Redesigning a minibinder for a YceI-like protein

The surface covered by the binder was a stretch of β-strands on a lipid/polyisoprenoid-binding YceI-like domain-containing protein from Oceanospirillaceae, where nonpolar side chains lay among polar and charged ones. All structures and effects on binding reported here came from computation, not experiment.

Target sequence: MKNLLLSASMTLMVMPGISYADSYRIDSESGNSFISFKLREDGHRWVVGRFNQFEGDLQWDATQPENTELNIAIDSTTADTNSQKRDKTLRGKNVFDSSNFPHISFTTSDYQMINDESGRISGTVTLHGVSKDVSFPVQQTGIGFTSNGHPLLDFQGMTVLHLRDFGIRYQAGNASDEIMLEMNLEGVWQSS

Starting binder: DIETDLVSAAWLFLQQGGDLNDEEDLKKLLEYYKKSTKDEIEEYEKIKSNKEKVKEILKRYFDF

The binder had 64 residues, so any residue numbered higher belongs to the target; lower-numbered target residues are marked as such. Binder helix 1 lay across the target from P137 to V160, helix 2 approached I114 and R120, and helix 4 reached E178 and M180. Each round was built on and compared with the reference, the best design so far.

In round 1, predicted engagement of the target by the D5->E/V7->S/L12->M/Y61->W variant waned. E5 lacked the salt bridge that D5 made with R120, and M12 no longer reached Q156. W61 packed more widely than tyrosine but lost the hydrogen bond to E178, while S7 stayed marginal. The added packing apparently did not repay the lost polar contacts.

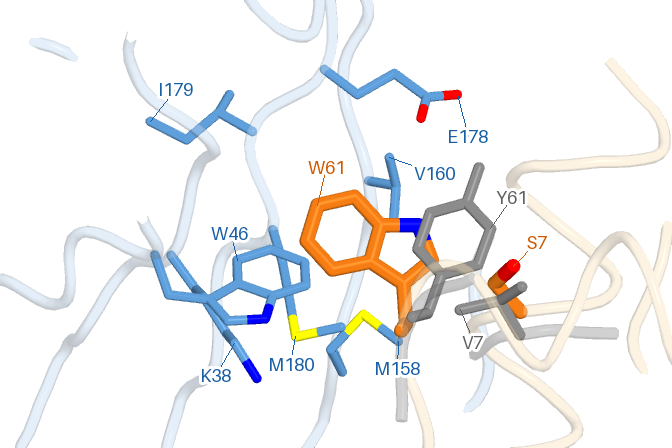
Y61->W and V7->S near target W46, M158, V160 and E178, with old side chains gray, new ones orange and target residues blue. In every panel, a dashed line is a polar contact in that particular model; the text counts only contacts that most of the models share.

With D1->N/Q15->P/Y32->L in round 2, modelled binding fell sharply. Y32 in helix 2 had rested on I114, S118 and P137 and hydrogen-bonded to S118, whereas leucine only grazed I114. P15 gave up Q156 and, lacking a backbone NH, may have distorted helix 1. N1 lost only a faint touch on H162.

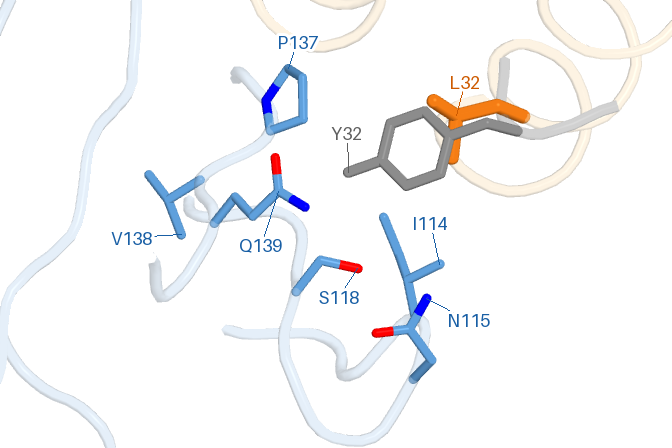
Y32->L beside target I114, S118 and P137.

Carrying W11->H/R60->Y/Y61->I, the round 3 binder was expected to attach far less firmly. It could not be placed reliably, so its new contacts were unknown. W11 had covered Q156, G157 and M158 and hydrogen-bonded to E182, Y61 had bonded to E178, and the R60 backbone to target R40. Shrinking both large aromatics plausibly removed too much contact surface.

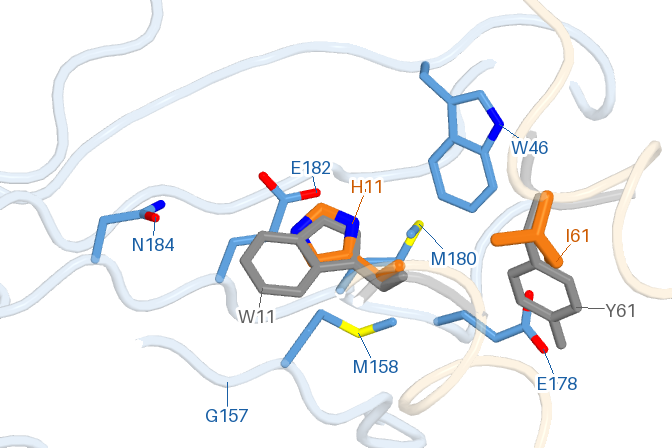
W11->H and Y61->I laid onto the reference pose, near target M158, E178, M180 and E182.

The computed outcome for V7->E/Q15->A/Y32->W/S36->A in round 4 was a large loss. No trustworthy complex emerged. Glutamate put a charge near the nonpolar M158 and V160, A15 was probably too short for Q156, and tryptophan may have crowded the tyrosine site, but these possibilities could not be separated.

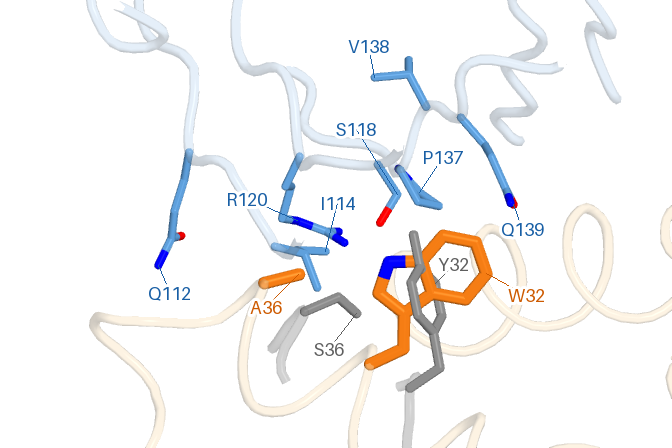
Y32->W and S36->A near target I114, S118, R120 and P137.

In round 5, predicted engagement by the L12->S/Y32->Q/S36->Y variant dropped steeply. L12, in helix 1, had lain against P137, V138, Q139 and Q156; serine merely brushed P137 and Q139. Q32 made no lasting contact. Y36 added packing on P137 and kept the backbone bond to R120, but this seemed a poor exchange for the leucine and the ring at 32.

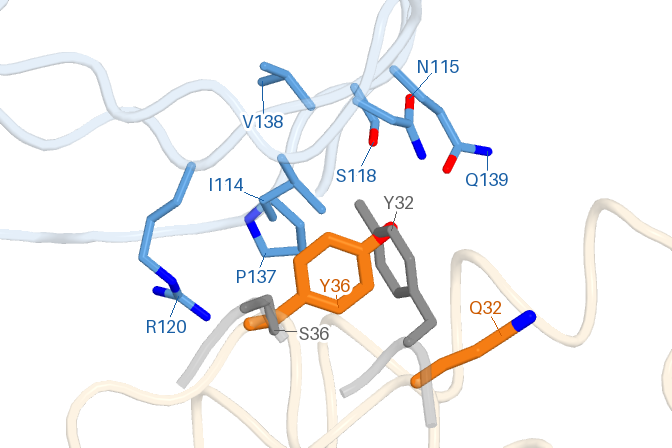
S36->Y and Y32->Q near target I114, R120 and P137.

With L12->Q/Q16->K/F62->Q in round 6, modelled binding went far down. The binder's position was too uncertain to read contacts from. The replacements put polar amides where L12 had met the P137 strand and F62 had met M180, and changed the residue that had bonded to Q156. Lost hydrophobic packing was one likely cause.

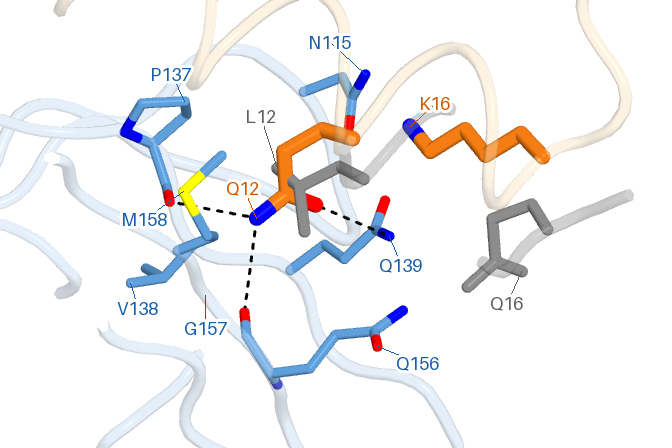
L12->Q and Q16->K near target P137, Q139 and Q156.

Carrying A9->H/L14->A/Q16->K/Y32->F, the round 7 binder was expected to attach more firmly. K16 traded the hydrogen bond to Q156 for a salt bridge with E117, packing on Q139 and a bond to the Q140 backbone. H9 packed on P137, which alanine had only skimmed. F32 stayed on I114 and S118, though without the hydroxyl bond or the P137 contact, and position 14 remained off the interface. The new charge pair and fuller helix 1 packing offered an explanation, but no replacement was isolated; K16 had also been in the round 6 variant. This design became the reference.

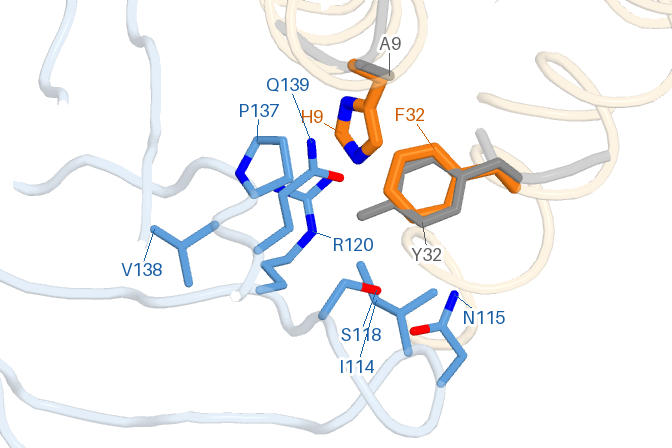
Y32->F and A9->H near target I114, S118 and P137.

The computed outcome for L12->D/K35->H/K38->R/F62->L in round 8 was a heavy loss. D12 held on to Q139 but left P137, V138 and Q156, as might be expected of a short, charged side chain in a leucine's place. L62 only skirted M180, where phenylalanine had packed. Binder positions 35 and 38 lost contacts that were already faint.

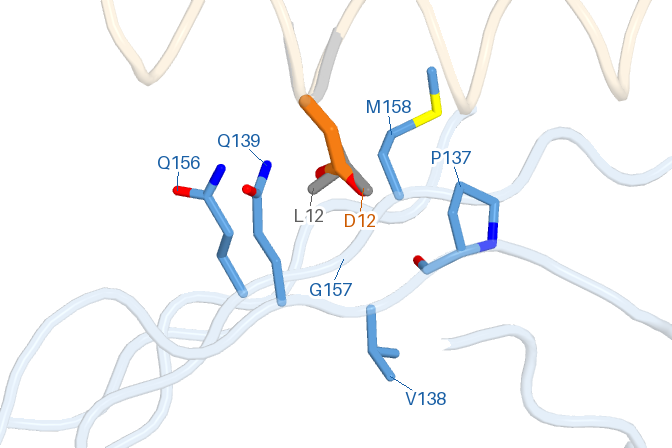
L12->D against target P137, V138, Q139 and Q156.

In round 9, predicted engagement by the F32->P/D39->E/F62->L variant weakened greatly. P32 left I114 and S118, and nearby S36 lost both I114 and its bonds to R120, suggesting that proline had disturbed helix 2. L62 again hardly reached M180, and E39 lost a slight touch on Q112.

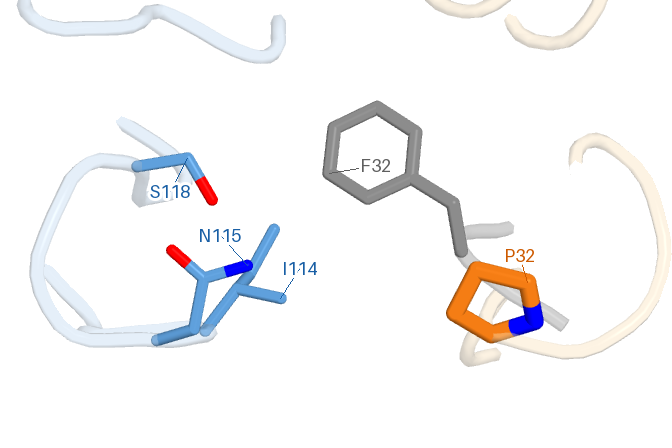
F32->P beside target I114, N115 and S118.

With V7->A/H9->L/L12->V/K16->Q in round 10, modelled binding went down. Neutral Q16 still packed on Q139 but lost the E117 salt bridge and the Q140 bond. The shorter V12 packed only on Q139. L9 covered P137 as histidine had, and A7 stayed marginal, so positions 12 and 16 were the likelier causes.

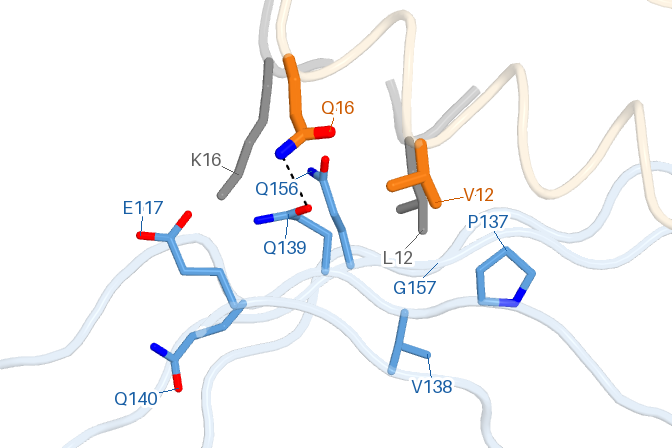
L12->V and K16->Q near target E117, P137, Q139 and Q140.

Carrying D1->T/V7->Y/L12->F/Q15->K, the round 11 binder was expected to attach much less firmly. It had no dependable placement. In the reference, D1 bonded to H162 and Q15 lay on Q156. Bulky rings at 7 and 12 may have held helix 1 off the strands, though no contacts could confirm it.

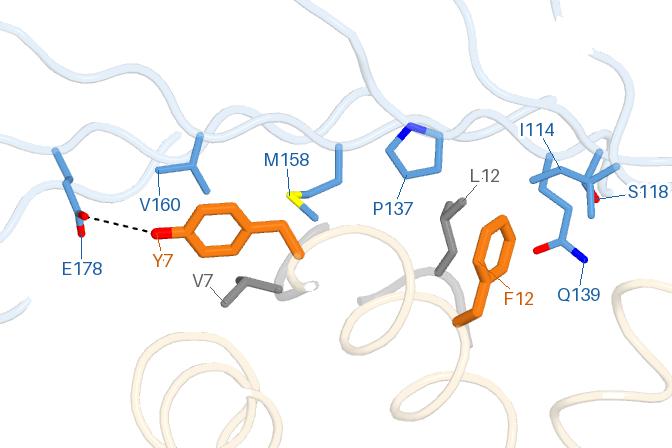
L12->F and V7->Y near target P137, Q139, M158 and V160.

The computed outcome for E23->D/T37->N/K38->P in round 12 was a gain. In the loop after helix 2, N37 hydrogen-bonded to R120, which threonine had scarcely reached; an amide oxygen is a good acceptor for arginine. P38 gave up faint contacts with Q112 and M113 but may have stiffened the loop. Position 23 stayed off the interface, and Y61 lost its packing on target W46. The N37 bond was the clearest candidate, though it was not tested alone. This design became the reference.

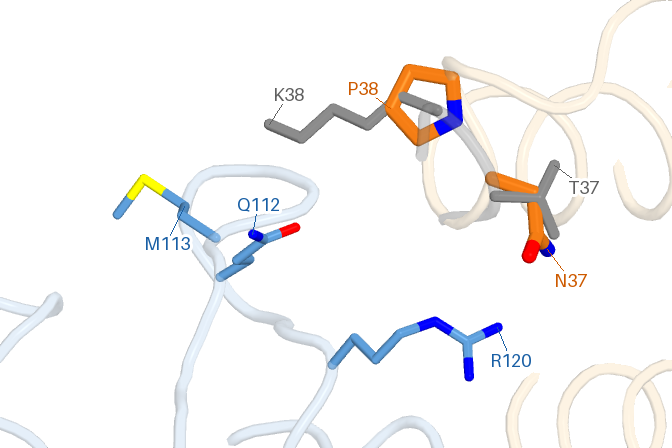
T37->N and K38->P near target Q112, M113 and R120.

In round 13, predicted engagement by the T4->I/Q15->H/K16->R/S36->K variant declined sharply. Its arrangement on the target was unresolved. The replacements altered residues that had met V160, Q156, E117 and R120. Arginine kept the charge at 16, but K36 put a positive charge where serine had bonded to R120, making repulsion a plausible contributor.

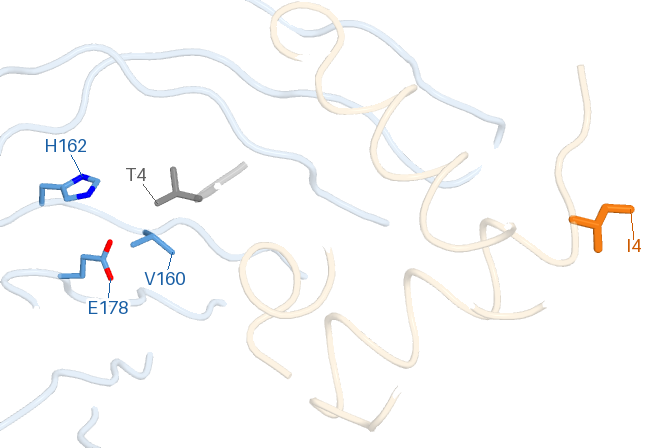
T4->I laid onto the reference pose, near target V160, H162 and E178.

With D5->N/V7->I/L12->I in round 14, modelled binding decreased. N5 reduced the R120 salt bridge to a hydrogen bond. I7 gained packing on V160, and I12 kept leucine's packing partners but not its backbone bond to Q139. The W11 bond to E182 and the K16 salt bridge also disappeared, perhaps because the β-branched side chains shifted helix 1.

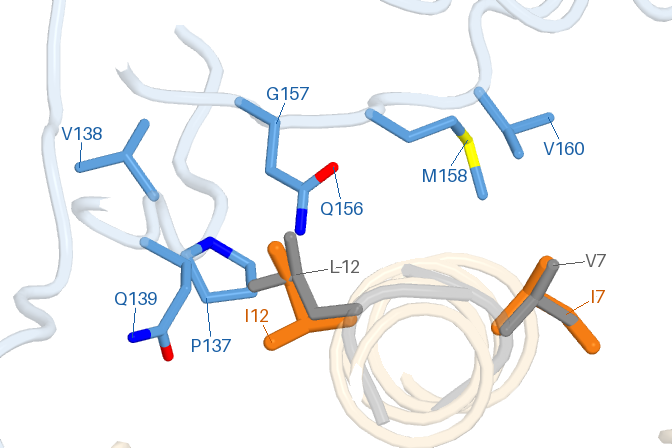
L12->I and V7->I near target P137, Q139, Q156 and V160.

Carrying H9->E/L12->V/R60->K/Y61->F, the round 15 binder was expected to attach far less firmly. E9 kept P137 and added a salt bridge with R120, but K16 lost its own with E117. V12 fell short of V138 and Q156, K60 lost the backbone bond to target R40, and F61 had no hydroxyl for E178. The new charge pair apparently could not offset such scattered losses.

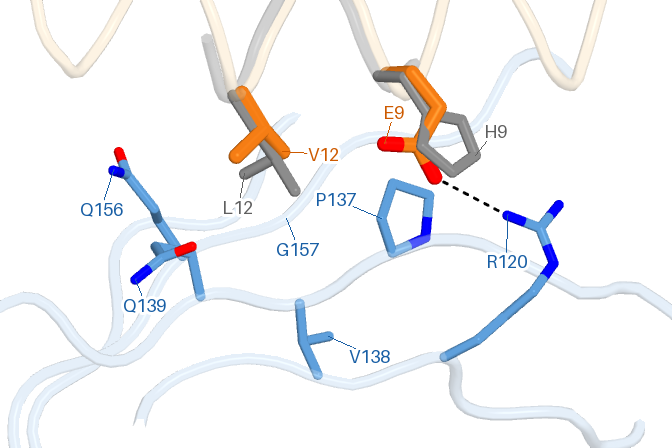
L12->V and H9->E near target R120, P137, V138 and Q156.

The best design overall came from round 12 and had a confidently predicted interface. It differed from the start by A9->H/L14->A/Q16->K/E23->D/Y32->F/T37->N/K38->P.

Final binder: DIETDLVSHAWLFAQKGGDLNDDEDLKKLLEFYKKSNPDEIEEYEKIKSNKEKVKEILKRYFDF

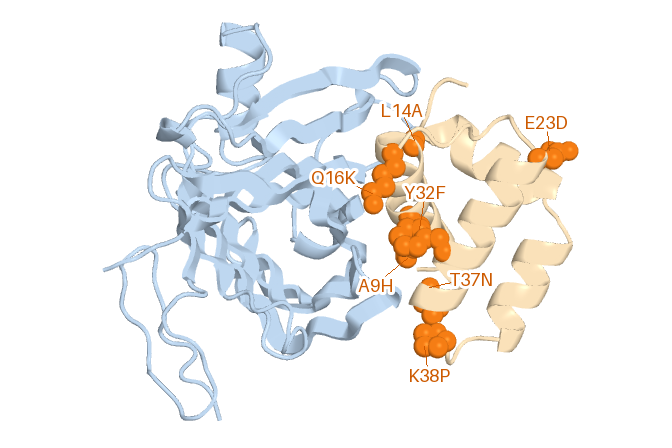
The whole final complex, with the target pale blue, the binder pale orange and side chains that differ from the start as orange spheres.

Because replacements always came in groups, preferences at single positions remained inferences. The predictions favored a helix 1 fitted closely to the strands, with W11 over M158 and bonded to E182, a side chain at 9 large enough to reach P137, and Q15 on Q156. Leucine suited position 12, where every variant with a substitute fared worse. Polar partners completed the fit: K16 for E117, and D5, S36 and N37 around R120. The favored designs also kept phenylalanine or tyrosine at 32 against I114 and S118, tyrosine at 61 for E178, and F62 on M180. The predictions argued against prolines within the contacting helices, smaller or polar side chains at the hydrophobic anchors, extra bulk at 12 or 32, positive charge beside R120, and trading established polar contacts for more packing.